# Designing an antibody Fv against dynein light chain Tctex-type 3

The target is mammalian dynein light chain Tctex-type 3, a small subunit of the cytoplasmic dynein motor.

Target sequence: MEEYHRHCDEVGFNADEAHNIVKECVDGVLGGEDYNQNNINQWTASIVEQSLTHLVKLGKAYKYIVTCAVVQRSAYGFHTASSCFWDTTSDGTCTVRWENRTMNCIVNVFAIAIVL

Starting binder: VH: EVQLQESGPSLVKPSQTLSLTCSVTGDSVSDSYGSWIRKFPGNKLEYMGYIGSSDEPAYHPSLKSRISITRDTSKNQHYLQLSSVTTEDTATYYCANSGPRYWGEGTLVTVSA VL: DIVLTQSPATLSVTPGDSVSLSCRASQSVVKTGHWYQQKSHESPRLLIKYAFMRVSGIPSRFSGSGSGTDFTLSINSVETEDFGMYFCQQRFGSPYTFGGGTKLEIK

The site spans two helical stretches, around N20 to V29 and Q42 to K57, and the intervening loop carrying G31, G32 and E33. Target residues have no prefix, while H: and L: mark the binder's heavy and light chains, each numbered sequentially.

All structures and binding outcomes here are computed, not measured. Each variant is made from the best design so far and compared with it, and only improvements carry forward.

## L:R91S

L:R91, in CDR-L3, only grazes H54. Does serine make the binder bind better?

No, predicted binding is worse. L:S91 makes a backbone hydrogen bond to H54, and H:Y33 gains packing against D27. These additions may not make up for removing a positive charge near acidic E24.

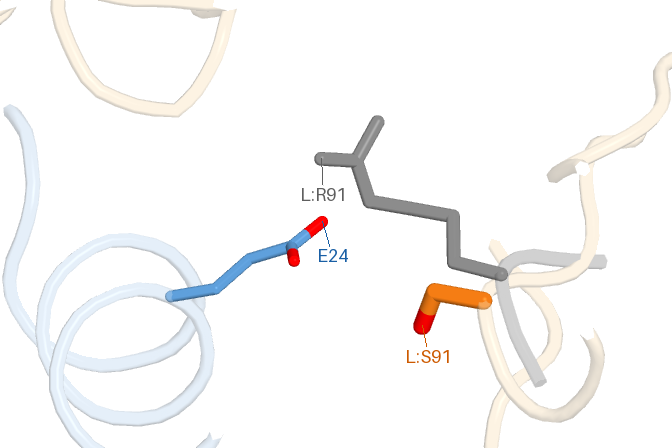
L:R91S near E24, with the old side chain gray, the new one orange and the target blue. Only one of the repeated predictions is pictured each time, with dashes for its possible hydrogen bonds; some don't hold up in repeat predictions, and the text doesn't count them.

## H:S98G

H:S98, in CDR-H3, hydrogen-bonds to D27. What does glycine do to binding?

Nothing notable; predicted binding holds steady. Glycine loses that bond and L:M53 leaves Q42, while H:Y102 gains a hydrogen bond to the G32 backbone. The serine's bond appears dispensable.

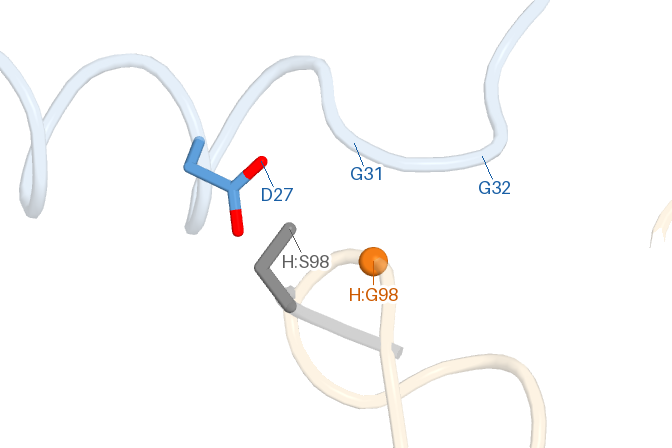
H:S98G beside D27, G31 and G32.

## H:G52S + L:F92Y

H:G52 in CDR-H2 has no lasting contact, while L:F92 in CDR-L3 rests against T53 and K57, with a backbone hydrogen bond to K57. Is binding lower or higher after both replacements?

Higher, by prediction, and both are kept. H:S52 brushes N20, L:Y92 preserves the phenylalanine's contacts, and L:R91 gains a backbone hydrogen bond to H54. Neither replacement can be credited alone.

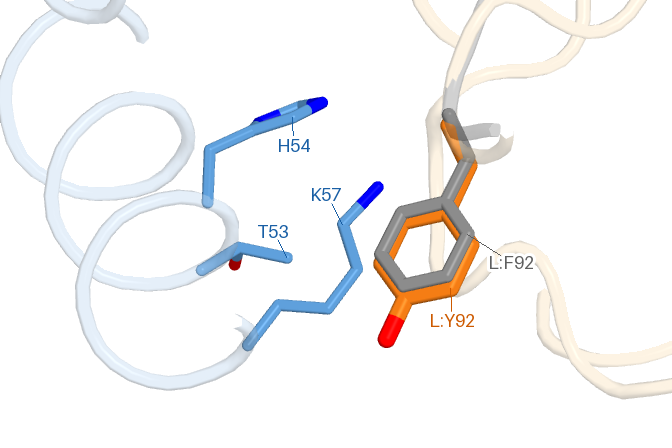
L:F92Y with T53, H54 and K57.

## H:Y59P + L:Y50R

H:Y59 in CDR-H2 makes no stable contact, whereas L:Y50 in CDR-L2 lies against G28, V29 and Q50. What would you anticipate from proline and arginine, respectively?

A large predicted decline. The binder can no longer be placed reliably on the target. Proline may distort its loop, or arginine may spoil the packing across both helices.

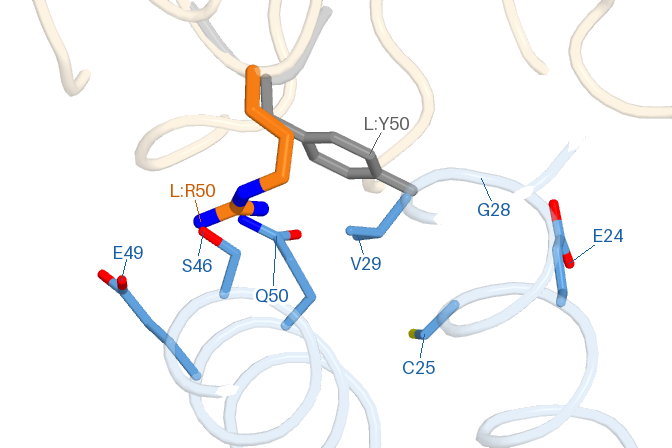
L:Y50R laid onto the earlier design's pose, near G28, V29 and Q50.

## L:M53L

L:M53, in CDR-L2, packs against Q42 and S46. Does leucine improve binding?

Yes, predicted binding goes up, and leucine stays. It contacts Q42 and W43, while L:K49 gains packing on V29 and L:S56 a backbone hydrogen bond to E33. The branched, less flexible side chain may seat this region more snugly.

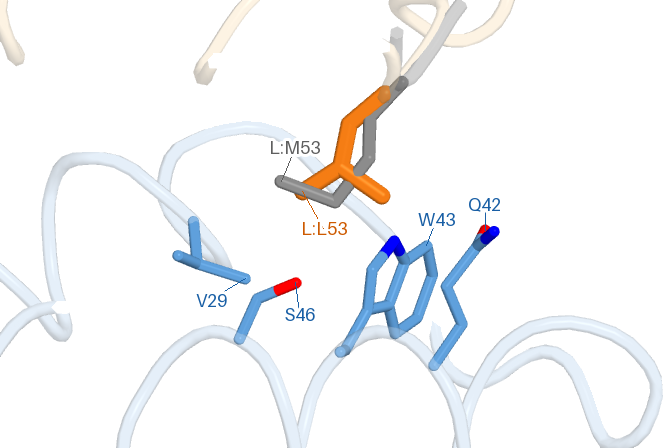
L:M53L among V29, Q42, W43 and S46.

## L:G93D

L:G93, in CDR-L3, hardly reaches K57. What does aspartate do to binding?

It strengthens predicted binding and carries forward. L:D93 forms a salt bridge with K57, and this pairing of opposite charges probably outweighs the loss of the hydrogen bond from H:S98 to D27.

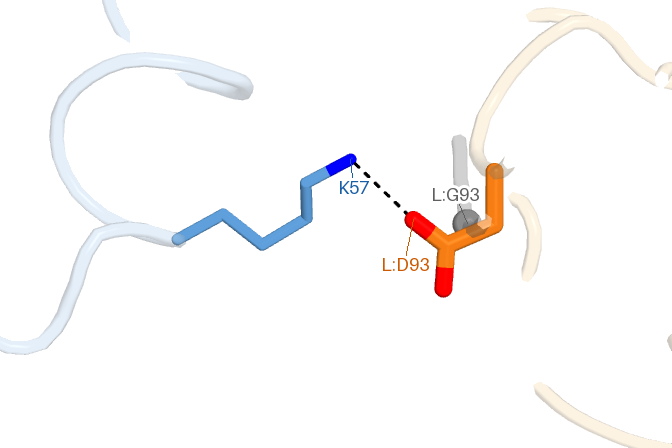
L:G93D next to K57.

## L:Y50K

The L:Y50 ring covers G28, V29 and Q50. Is binding lower or higher with lysine?

Far lower, in the prediction. Lysine still meets V29 and Q50 but loses G28, while H:Y102 gains a bond to the G32 backbone. A glycine leaves the helix surface exposed, which likely suits a flat ring better than a flexible, charged chain.

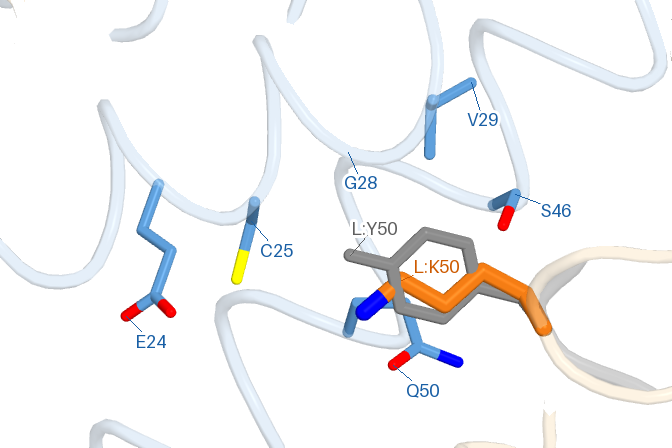
L:Y50K facing G28, V29, S46 and Q50.

## H:D31S + H:G99Y

Neither H:D31 in CDR-H1 nor H:G99 in CDR-H3 consistently touches the target. What would you expect from replacing both?

A decline in modelled binding. H:S31 skims K23 and D27, H:Y99 packs against G28, and L:K49 bonds to the G28 backbone. The added contacts do not explain the decline, though the loop may need glycine's flexibility.

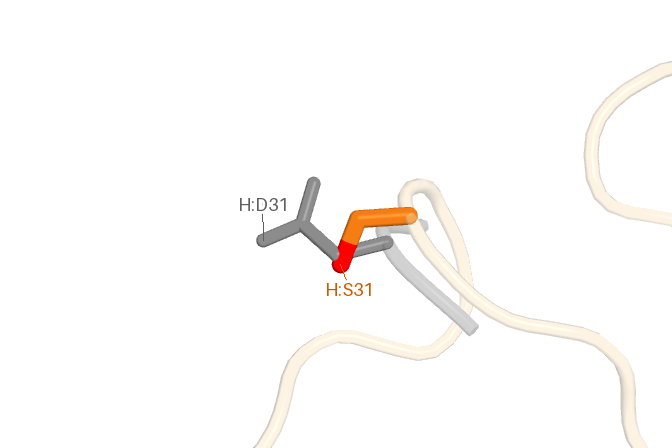
H:D31S, with the old binder laid onto the new pose and no target residue near enough to draw.

## H:E56R

H:E56, in CDR-H2, hydrogen-bonds to N20. Does arginine make binding better?

No, predicted binding stays about the same. Arginine packs against N20, and H:S98 regains its bond to D27. Because N20 is neutral, this spot may tolerate either charge.

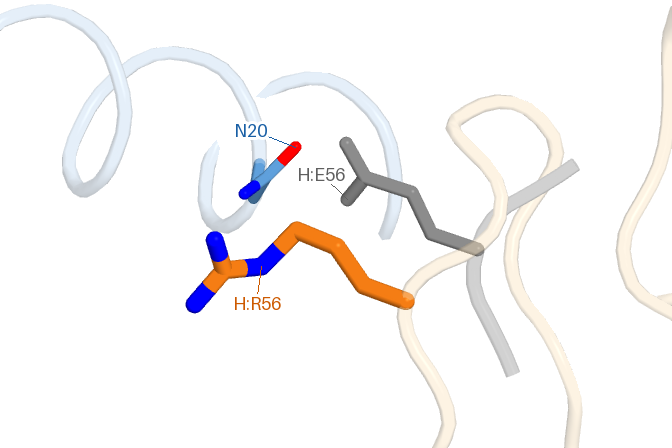
H:E56R beside N20.

## L:Y50E

L:Y50 spans G28, V29 and Q50. What does glutamate do to binding?

It greatly weakens predicted binding, leaving no dependable pose. With lysine also faring badly, the lost ring is a likelier common cause than the sign of the charge.

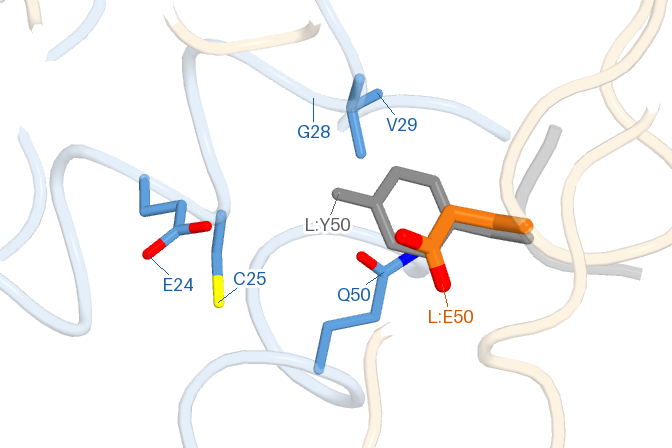
L:Y50E near E24, G28, V29 and Q50.

## H:G99Y + L:T32N

H:G99 lacks a steady partner, and L:T32 in CDR-L1 lightly touches Q50 and H54. Is binding lower or higher after these replacements?

Lower, as computed. H:Y99 packs against G28 and bonds to the G31 backbone. L:N32 hydrogen-bonds to H54, but L:K31 loses its backbone bond to Q50. Both variants containing H:G99Y decline, which casts suspicion on it, although neither isolates it.

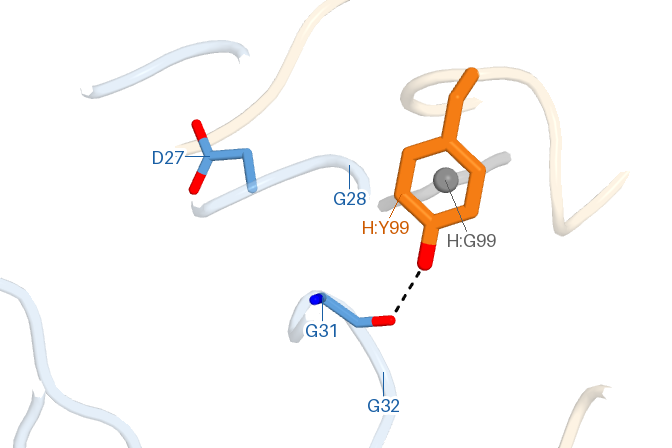
H:G99Y with D27, G28, G31 and G32.

## L:Y96L

L:Y96, in CDR-L3, hydrogen-bonds to E24. What would you anticipate from leucine?

Essentially no predicted change. Leucine makes no lasting contact, so the tyrosine's bond seems to add little, perhaps because E24 has other partners.

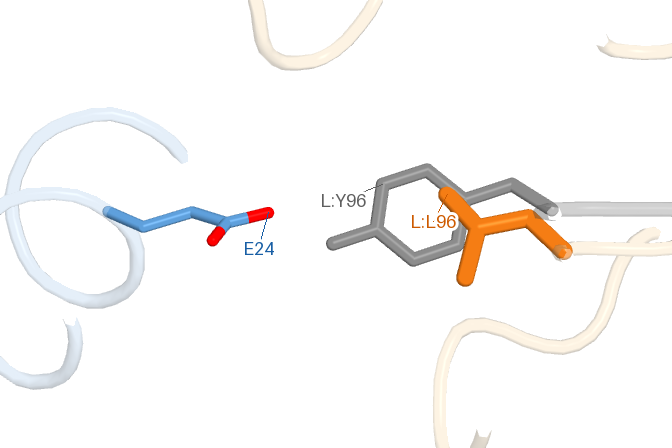
L:Y96L near E24.

## L:K49H

The framework residue L:K49 packs against V29, bonds to its backbone and forms a salt bridge with E33. Does histidine improve binding?

No, predicted binding is far worse. Histidine keeps the V29 packing and bonds to the G28 backbone instead, but loses the salt bridge. H:R101 gains packing on E33, while the L:R91 bridge to E24 and the L:K31 bond to Q50 disappear. Shorter and mostly neutral, histidine probably cannot supply lysine's reach and charge.

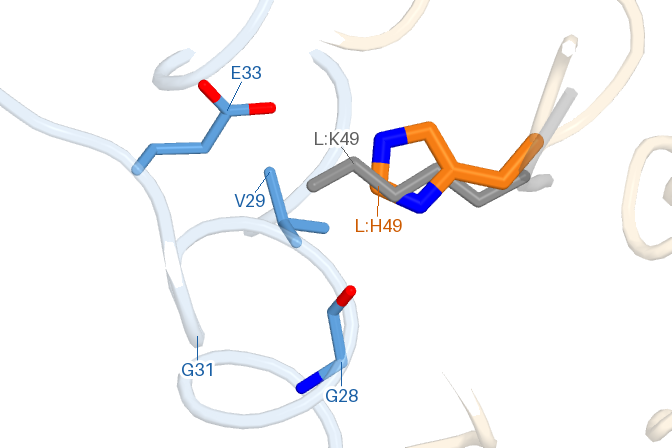
L:K49H among G28, V29, G31 and E33.

## H:Y33F

H:Y33, in CDR-H1, currently packs against E24. What does removing its hydroxyl do to binding?

It strengthens predicted binding, and phenylalanine is kept. The ring lies against K23, E24 and D27, and both H:F33 and H:G99 make backbone hydrogen bonds to D27. H:E56 gains packing on N20, and H:Y102 bonds to the G32 backbone. Losing the hydroxyl may let the heavy chain settle closer.

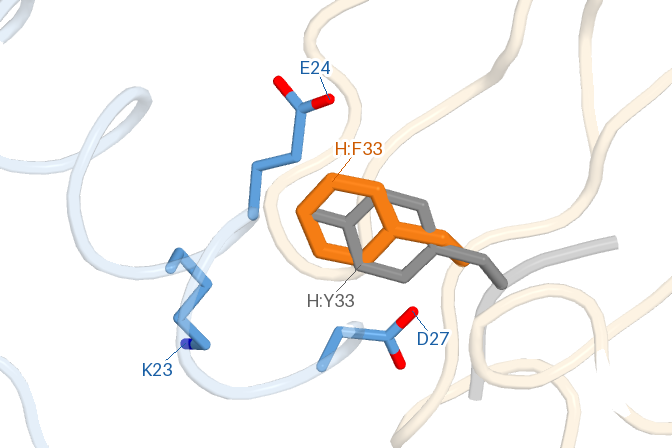
H:Y33F against K23, E24 and D27.

## L:K31S

L:K31, in CDR-L1, has a salt bridge with E49 and a backbone hydrogen bond to Q50. Is binding lower or higher with serine?

Neither; the prediction is essentially the same. The backbone bond survives and the salt bridge goes, suggesting that this charge pair contributes little.

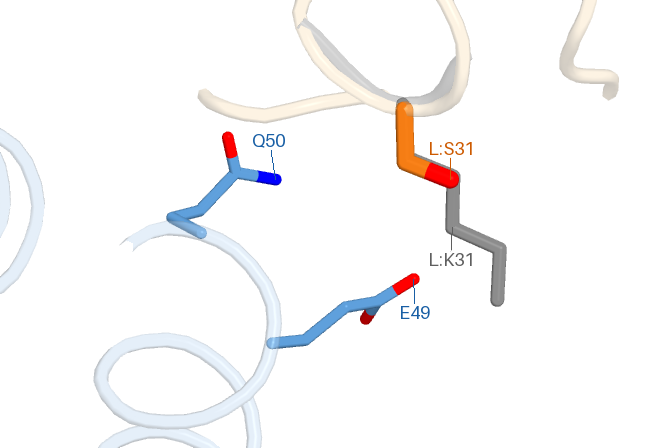
L:K31S beside E49 and Q50.

## H:S98Y + L:D93G

H:S98 now rests against G31, and L:D93 pairs with K57. What would you expect from tyrosine and glycine, respectively?

Essentially no change in computed binding. H:Y98 covers G31 and G32, H:R101 bonds to the G31 backbone, and L:V30 meets T53. The salt bridges to K57 and E49 vanish, as do the H:G99 bond to D27 and L:L53 packing on V29. Since aspartate helps on its own, tyrosine may be offsetting its removal.

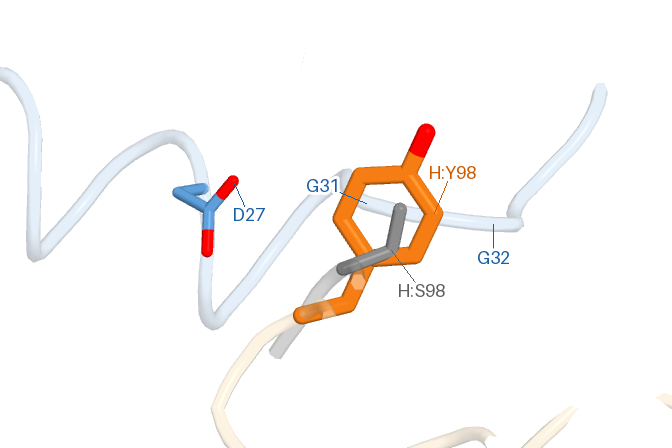
H:S98Y near D27, G31 and G32.

## H:R101K

H:R101, in CDR-H3, packs against G32, bonds to its backbone and forms a salt bridge with E33. Does lysine make binding better?

No, predicted binding stays about level. Lysine keeps both G32 contacts, though the salt bridge and the H:G99 bond to D27 are lost. This bridge to E33 appears expendable.

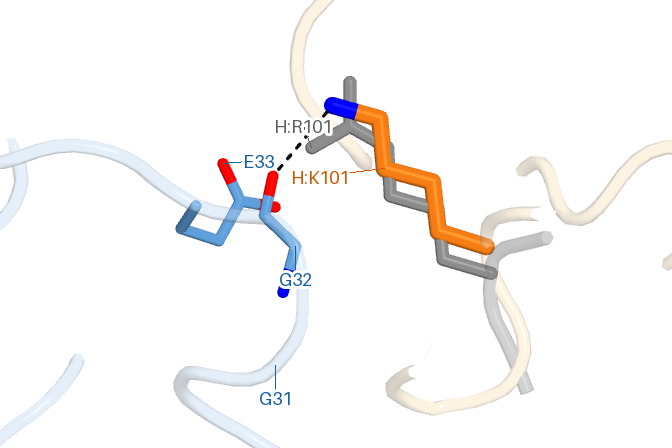
H:R101K with G31, G32 and E33.

## The final design

The best design overall combines H:Y33F + H:G52S + L:M53L + L:F92Y + L:G93D. It is predicted to bind far better than the start, with a confidently modelled interface.

Final binder: VH: EVQLQESGPSLVKPSQTLSLTCSVTGDSVSDSFGSWIRKFPGNKLEYMGYISSSDEPAYHPSLKSRISITRDTSKNQHYLQLSSVTTEDTATYYCANSGPRYWGEGTLVTVSA VL: DIVLTQSPATLSVTPGDSVSLSCRASQSVVKTGHWYQQKSHESPRLLIKYAFLRVSGIPSRFSGSGSGTDFTLSINSVETEDFGMYFCQQRYDSPYTFGGGTKLEIK

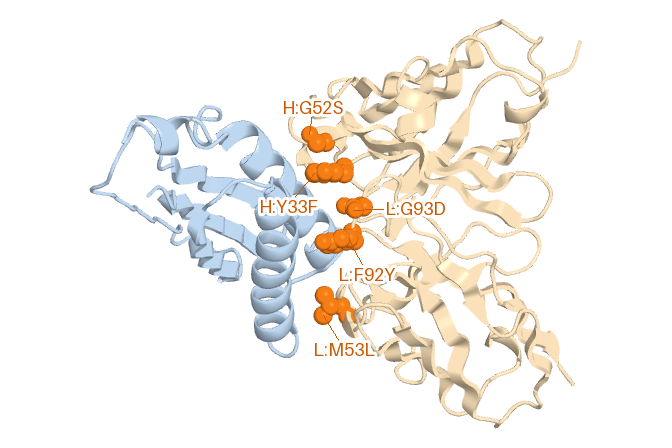
The final complex, with the target pale blue, the binder pale orange and the changed side chains as orange spheres.

## What this target wants from a binder

The predictions favor keeping two anchors: the aromatic ring of L:Y50 over G28, V29 and Q50, and the long, positive L:K49 beside V29 and E33. They also prefer phenylalanine at H:33 against K23, E24 and D27, leucine at L:53 near W43, aspartate at L:93 opposite K57, and arginine over serine at L:91 near E24. H:S52 and L:Y92 are supported only as a pair.

H:56, H:98, H:101, L:31 and L:96 tolerate the replacements tried, even when a hydrogen bond or salt bridge is lost. The predictions argue against a charged residue at L:50, histidine at L:49 and, less certainly, a bulky ring in place of H:G99.